The target is a bacterial CRM domain-containing protein.

Target sequence: MTLNKAQLKTLKQLSHHLEPIILMGGKGLTEAVHKEIDLALDSHELIKIKLSSKEKAEKELLAETICKKHDATLIAQIGHVITIYRKSQKPSDSEGA

Starting nanobody, numbered sequentially along the chain: QVQLQESGGGLVQPGGSLRLSCSASGSSISDYVMGWYRQALGKQRELVANILNGGTTYYIDSVKGRFTISRDNAKNMVYLQMNSLKPEDTAVYFCNALDMRPGTSEEGSNYWGQGTQVTVSS

Folding the sequences together gives this model.
Amino acid sequence: MTLNKAQLKTLKQLSHHLEPIILMGGKGLTEAVHKEIDLALDSHELIKIKLSSKEKAEKELLAETICKKHDATLIAQIGHVITIYRKSQKPSDSEGA
Amino acid sequence: QVQLQESGGGLVQPGGSLRLSCSASGSSISDYVMGWYRQALGKQRELVANILNGGTTYYIDSVKGRFTISRDNAKNMVYLQMNSLKPEDTAVYFCNALDMRPGTSEEGSNYWGQGTQVTVSS
């Protein structure tokens, strides 16, 4: 839940190479979008979401709502894109190895 | 708390392959984000690949499709399979462990090995 500076620095560095995998549409933060976010966090742990909002205050509320709902940590917010992280509860060796 | 020791570096021709190993001791790596970084002469250390504790991997663009990071938590090992090596891959490669457990202090969360030299030359 709370990350220290070293953890945040590493996750931010990793996120620079990521593309948003969730693009919110005009309907905003729907139940379908919530399901998509949860699945993406389970699969990737560190994801980017492009928010639908045009206003700063609404973007901040969306980011807070998403992080609270999904027990995720906000890593970065740049323009319309947020980066969020949720540590896996199931340590695993390697992808598809 | 965790000590890291790299091995598997060496001299190889362009197009060749090497497999780097990182042996961890002192603590289990299962709650760590593990990574490989590299530092070429006169340059800053740069990320090569990371593997999160859930097994998700990330690579910088210049190594995607050529390098594969993997981990074996039971053996406390991390590997970097490097294929199709190029002269620009020449560097000292470092294993890195970042403790992701809640409450871990900044000073006690990040650990580095001593590095292993990889030289790609014709």

All structures and outcomes here come from computer prediction rather than measurement, and real binding may differ.

The first design changes the nanobody's Tyr58 to Asn in CDR2 and Met100 to Leu in CDR3. It scores below the starting sequence, which remains the working design. Originally, Tyr58 rests against the target's Leu14, and Met100 lies among its Gln7, Leu11, Tyr85 and Lys87. With both replaced, the model cannot place the nanobody reliably, so there are no new contacts to interpret and neither replacement can be singled out.

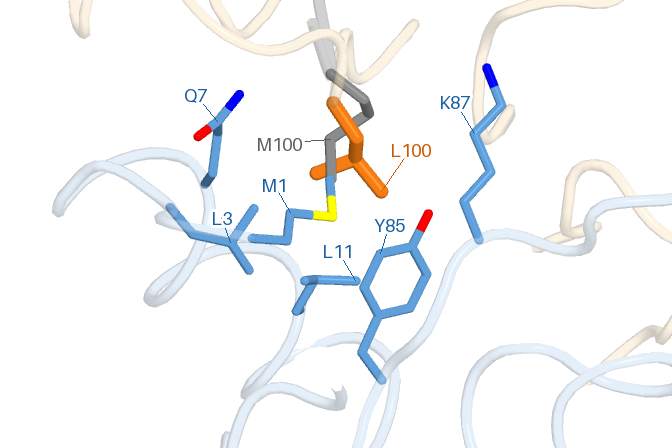
Met100 to Leu near the target's Gln7, Leu11, Tyr85 and Lys87, with the old side chain in gray, the new one in orange and target residues in blue. The close-ups each come from a single predicted structure, whose polar contacts are dashed; the text follows the consensus of the predictions, so the two can differ.

Next come Gly54 to Gln in CDR2 and Thr104 to Val in CDR3. The modelled interface improves, and this becomes the working design. Gly54 offered only a backbone hydrogen bond to the target's Glu45, whereas glutamine lays a side chain against His44 and Glu45. Val104 keeps threonine's backbone bond to the target's Asn4. The whole pose also shifts: the nanobody's Val33 meets Thr10 and Leu14 on a target helix, and its Asp72 no longer sits near the like charge of the target's Asp93. Either replacement could be behind the gain.

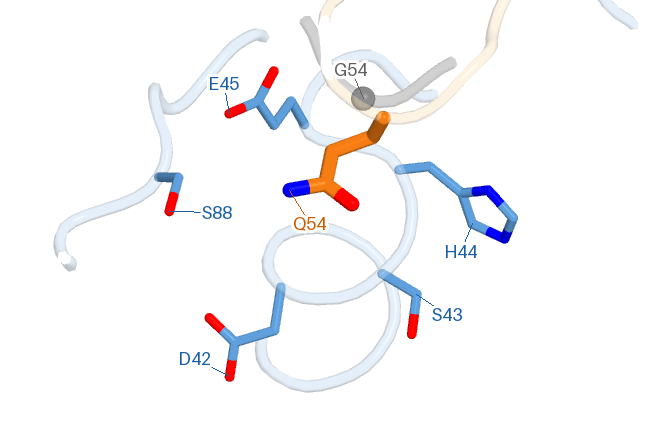
Gly54 to Gln beside the target's His44 and Glu45, with the old binder laid onto the new pose.

Changing Thr56 to Pro in CDR2 leaves predicted affinity about level, and threonine stays. Threonine touches the target's Leu18, while the proline ring reaches Leu46 as well. A nonpolar ring suits these leucines, but the added contact brings no clear benefit.

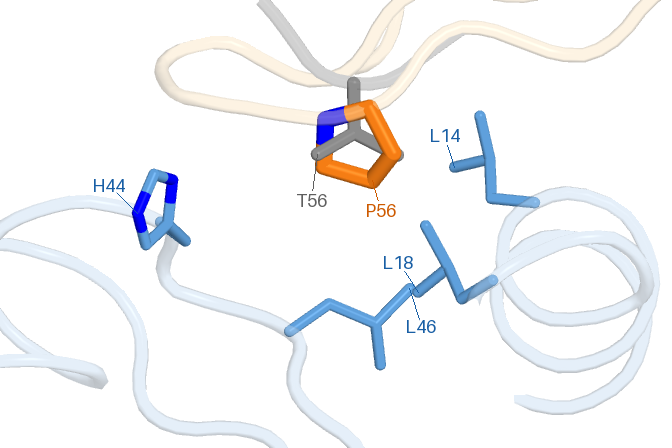
Thr56 to Pro near the target's Leu14, Leu18, His44 and Leu46.

Leu52 to Asp and Tyr59 to Arg, both in CDR2, together score about the same as the working design and are not kept. Leu52 sits against the target's Leu14 and Leu46, but aspartate only grazes Leu14. Position 59 is marginal to the target's His17 with either side chain. A new hydrogen bond from the nanobody's Asn50 to the target's Gln13 may offset some of the lost hydrophobic contact.

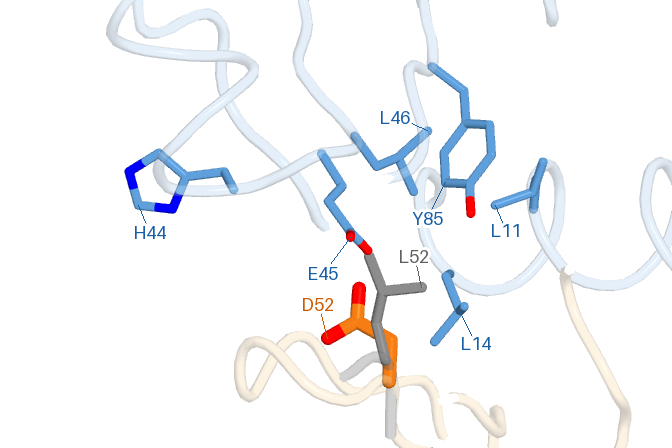
Leu52 to Asp near the target's Leu14, Glu45 and Leu46.

With Ser28 to Thr in CDR1 and Tyr58 to Leu, the nanobody is predicted to bind more weakly, so both are dropped. Position 28 gives up only a faint touch on the target's Ser92. The broad ring of Tyr58 spans the target's Gln13, Leu14, His16 and His17, whereas leucine misses the histidines, and the nanobody's Val33 also leaves Leu14. Reduced coverage is a plausible cause, though the paired replacement leaves it unproven.

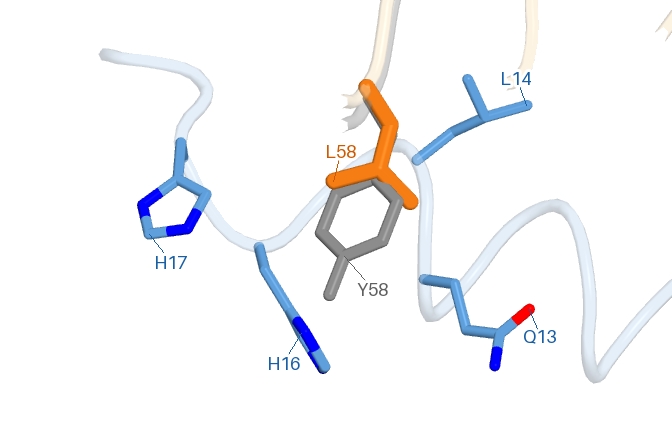
Tyr58 to Leu beside the target's Gln13, Leu14, His16 and His17.

Thr56 to Ser, made alone, gives a predicted loss and is set aside. Serine forms a hydrogen bond with the target's His44 in place of threonine's contact with Leu18. The nanobody's Val33 also loses Thr10 and Leu14, and its Tyr58 loses Gln13. The two side chains differ by just a methyl group, which suggests that nonpolar bulk here helps seat the nanobody more than a hydrogen bond does.

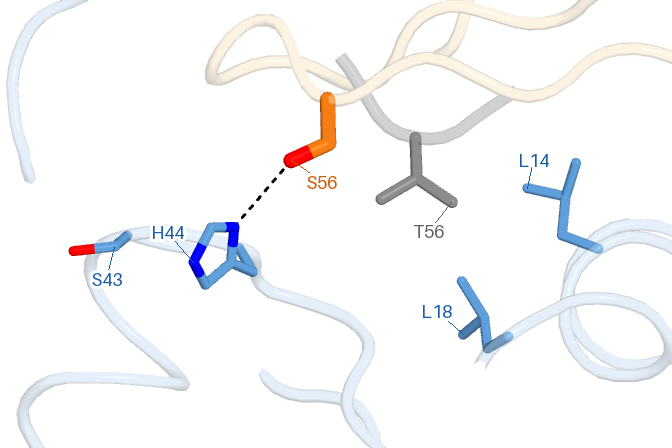
Thr56 to Ser near the target's Leu18 and His44.

The next design combines Ser28 to Thr with Met100 to Ser. Predicted affinity falls, and the working design stands. Thr28 again has no consistent partner. Ser100 forms a hydrogen bond to the target's Tyr85 but gives up methionine's packing against Gln7, Leu11 and that tyrosine. Other CDR3 residues find new contacts, yet these apparently cannot make up for a vacated, partly hydrophobic site. A contribution from Thr28 cannot be excluded.

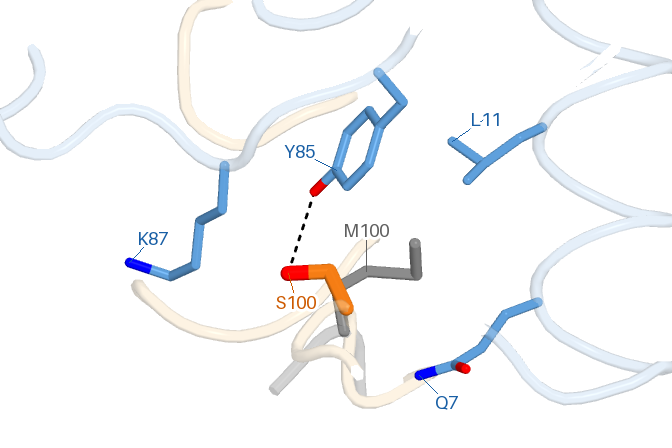
Met100 to Ser among the target's Gln7, Leu11, Tyr85 and Lys87.

Ser30 to Thr in CDR1, together with Thr56 to Ile, yields a predicted gain, and both enter the working design. Ser30 only brushed the target's Ser92, and Thr30 has no lasting contact. Isoleucine keeps threonine's branched shape but trades the hydroxyl for hydrocarbon, extending the contact from the target's Leu18 to Leu14 and Leu46. Fitting this leucine cluster is the likelier source of the gain, which comes even though the nanobody's Tyr58 lets go of His16 and His17.

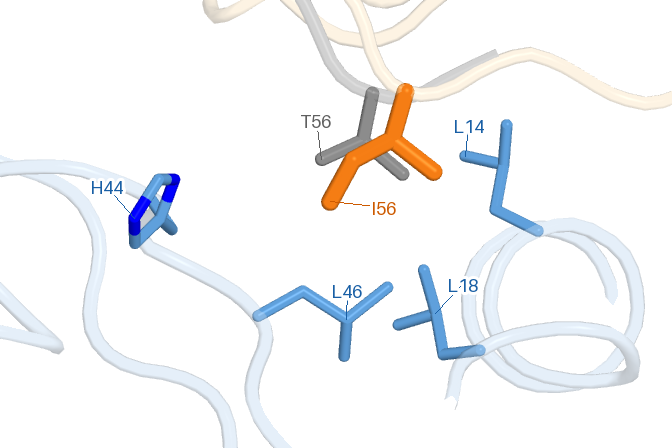
Thr56 to Ile among the target's Leu14, Leu18 and Leu46.

When Val33 to Leu in CDR1 is paired with Val104 to His, the modelled interface deteriorates, and neither is retained. Leu33 touches the target's Thr10 and Leu14 just as valine does, and His104 preserves the backbone bond to Asn4. The nanobody's Leu52 loses Leu14, perhaps displaced by the larger residue at 33, but other contacts appear, so the cause is unclear.

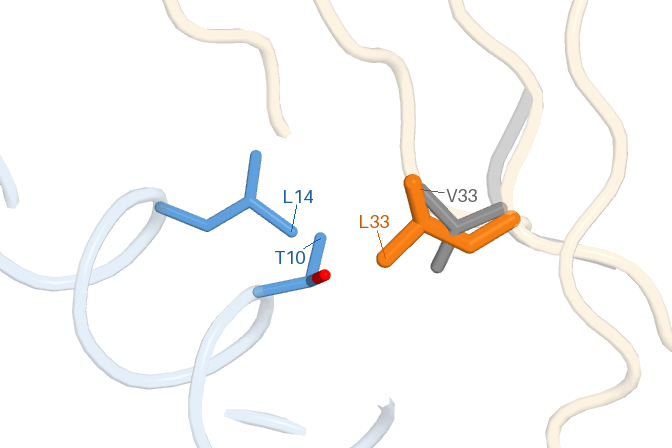
Val33 to Leu against the target's Thr10 and Leu14.

Val33 to Ile makes no appreciable difference to predicted binding, so valine remains. Isoleucine holds the target's Thr10 and Leu14 and also reaches Leu11. In CDR3, Leu98 gains contact with the target's Gln7 while Arg101 loses its backbone bond to it. The site seems to tolerate a slightly larger branched side chain without rewarding it.

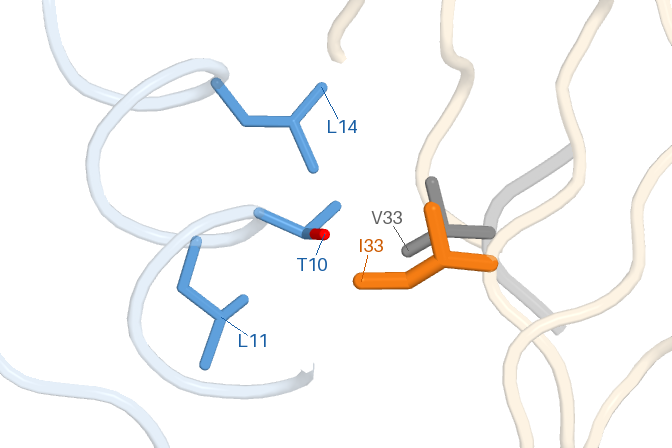
Val33 to Ile beside the target's Thr10, Leu11 and Leu14.

A design carrying Val33 to Ala and, in CDR3, Gly103 to Lys scores below the working design and is discarded. Alanine is too short to reach the target's Leu14 and scarcely meets Thr10. Lys103 adds a backbone hydrogen bond to the target's Thr2, which glycine only skimmed. The lost packing against the helix probably outweighs this, although the two effects are not separated.

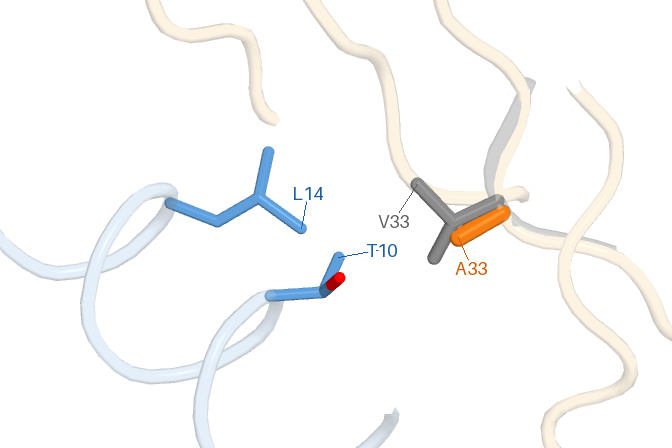
Val33 to Ala near the target's Thr10 and Leu14.

After Thr57 to Ala in CDR2, the modelled interface is essentially unchanged, and the replacement is not adopted. Both residues make only glancing contact with the target's Leu14. Unlike its neighbour at 56, this side chain appears to contribute little.

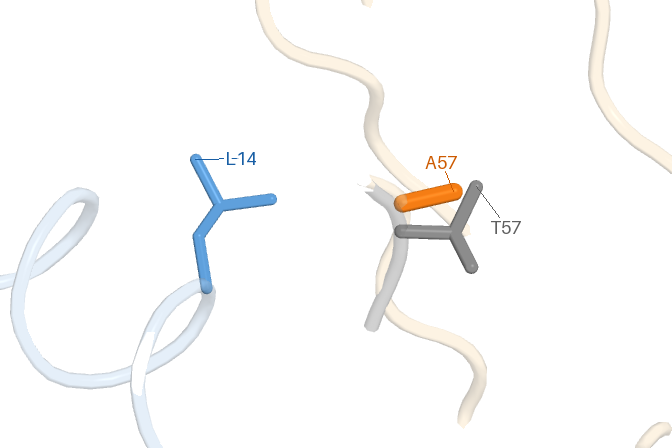
Thr57 to Ala near the target's Leu14.

Ile56 to Met produces a large predicted loss, so isoleucine stays. Methionine still touches the target's Leu18 and Leu46 but misses Leu14, and the nanobody's Lys64 loses a hydrogen bond to His17. Hydrophobicity alone is evidently not enough: a flexible, unbranched chain may fit the cluster less well than compact isoleucine. The contacts do not fully account for the size of the drop.

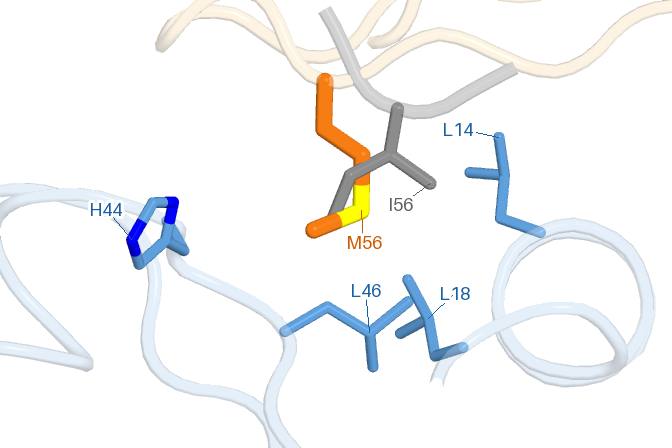
Ile56 to Met among the target's Leu14, Leu18 and Leu46.

With Asn53 to Thr in CDR2, predicted affinity falls sharply, and asparagine is kept. Asn53 lies just within reach of the target's Glu45, and threonine makes a hydrogen bond to it, but the nanobody's Ile56 comes away from Leu14. Branching close to the backbone may reshape the loop. Ile56 to Met lost the same leucine contact, which hints at its importance without establishing the cause.

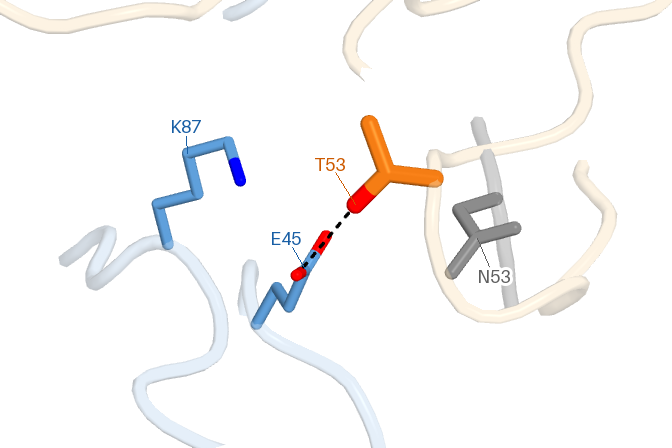
Asn53 to Thr near the target's Glu45 and Lys87.

The following design returns Ile56 to Thr and changes Glu106 to Thr in CDR3. It is predicted to bind more weakly and is not carried forward. Thr106 keeps glutamate's contact with the target's Asn4 and adds a hydrogen bond to the backbone of Lys5. Thr56, however, retains only Leu18 from the target's leucine cluster, which is the more likely reason for the loss.

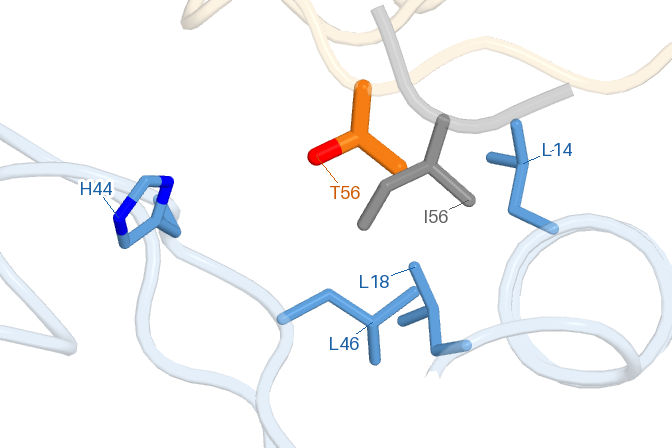
Ile56 to Thr near the target's Leu14, Leu18 and Leu46.

Pairing Ile56 to Thr with Met100 to Ile lowers predicted affinity, and the working design is unchanged. Ile100 meets the same target residues as methionine: Gln7, Leu11 and Tyr85. Thr56 this time touches only Leu14. Its poorer coverage of the leucines again looks responsible, though a cost from Ile100 remains possible.

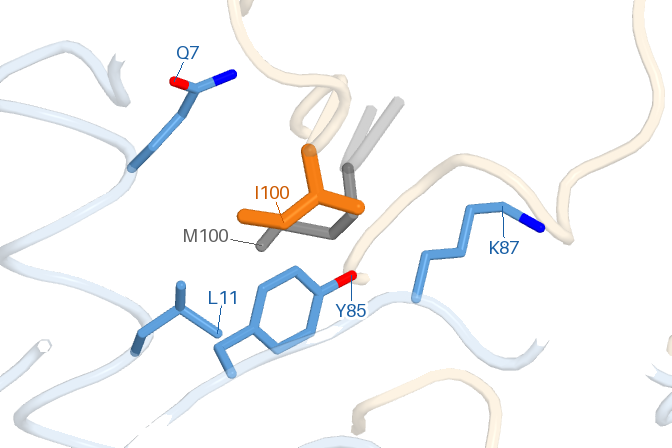
Met100 to Ile among the target's Gln7, Leu11, Tyr85 and Lys87.

Thr30 to Asp with Glu106 to Met is neutral in the prediction, and neither is taken up. Asp30 comes near the target's Lys87, an attractive charge pairing in principle, but hardly makes contact. Met106 adds the target's Lys5 to the existing contact with Asn4, while the nanobody's Leu52 loses Leu14. These changes may be minor or may cancel.

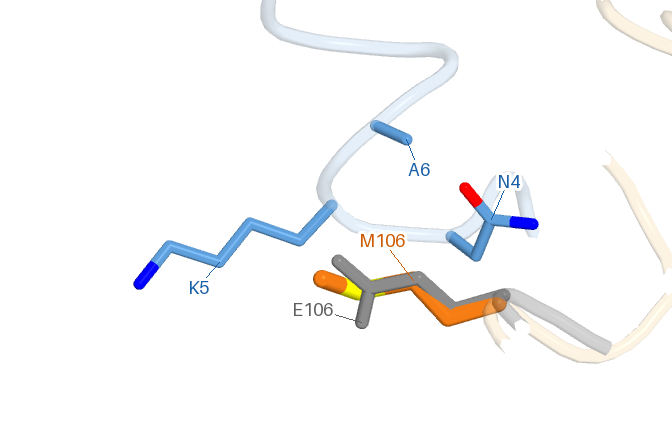
Glu106 to Met beside the target's Asn4, Lys5 and Ala6.

With Gln54 to Arg alone, the nanobody is predicted to bind more tightly, and this becomes the working design. Arginine preserves glutamine's packing along the target's Ser43, His44 and Glu45 and adds hydrogen bonds to Ser88 and the backbone of Asp42. Next door, the nanobody's Asn53 now bonds to Glu45. Arginine's long reach and hydrogen-bond donors probably suit this helix end, and its positive charge should complement the acidic residues there.

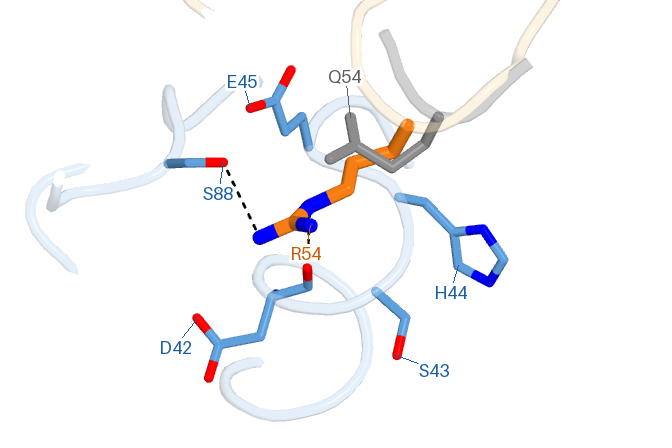
Gln54 to Arg near the target's Asp42, Ser43, His44, Glu45 and Ser88.

Ser105 to Asn in CDR3 scores level with the working design, so serine stays. Either side chain only skirts the target's Asn4. The nanobody's Glu106 picks up contact with Ala6, with no evident effect.

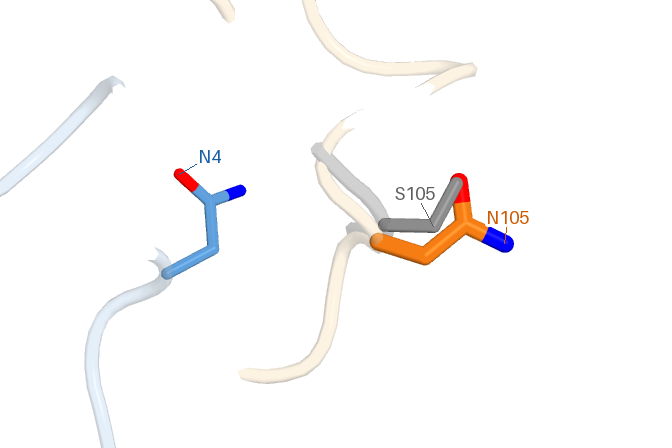
Ser105 to Asn near the target's Asn4.

The best design overall carries Ser30 to Thr, Gly54 to Arg, Thr56 to Ile and Thr104 to Val. It scores far above the starting nanobody, and its interface is predicted with confidence.

Final sequence: QVQLQESGGGLVQPGGSLRLSCSASGSSITDYVMGWYRQALGKQRELVANILNRGITYYIDSVKGRFTISRDNAKNMVYLQMNSLKPEDTAVYFCNALDMRPGVSEEGSNYWGQGTQVTVSS

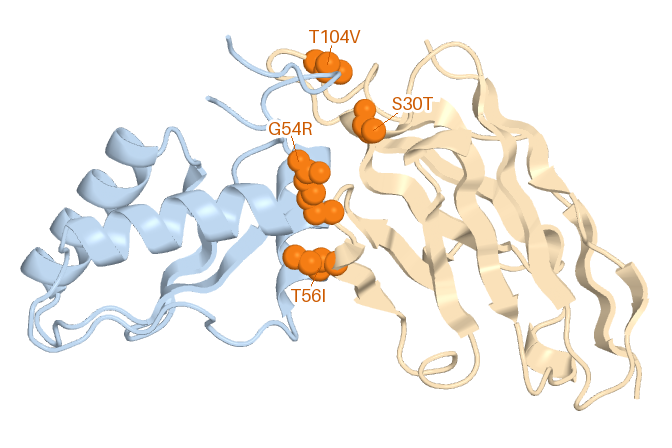
The whole final complex, with the target in pale blue, the nanobody in pale orange and the side chains that differ from the start as orange spheres.

The predictions favor a binder that covers the target's Leu14, Leu18 and Leu46 with well-fitted nonpolar side chains. Isoleucine is the best residue tried at nanobody position 56, with Leu52, Tyr58 and a branched valine or isoleucine at 33 also gathered around Leu14. Beside this patch, the predictions favor arginine at 54, reaching the target's Asp42 to Glu45 and Ser88, with asparagine retained at 53. In CDR3, Met100 occupies the site formed by the target's Gln7, Leu11, Tyr85 and Lys87, and no design replacing it scores as well, though each also carries another replacement. The nanobody's Asp31 pairs with Lys87, and CDR3 backbone bonds hold Asn4 and Gln7, while positions 57 and 105 appear tolerant.

The clearest things to avoid are methionine or serine at 56 and threonine at 53. Designs with smaller side chains at 33, 58 or 100 also fare poorly, though the evidence there comes from paired replacements. Across these predictions, a new hydrogen bond helps when existing packing is preserved, and it seldom repays the loss of that packing.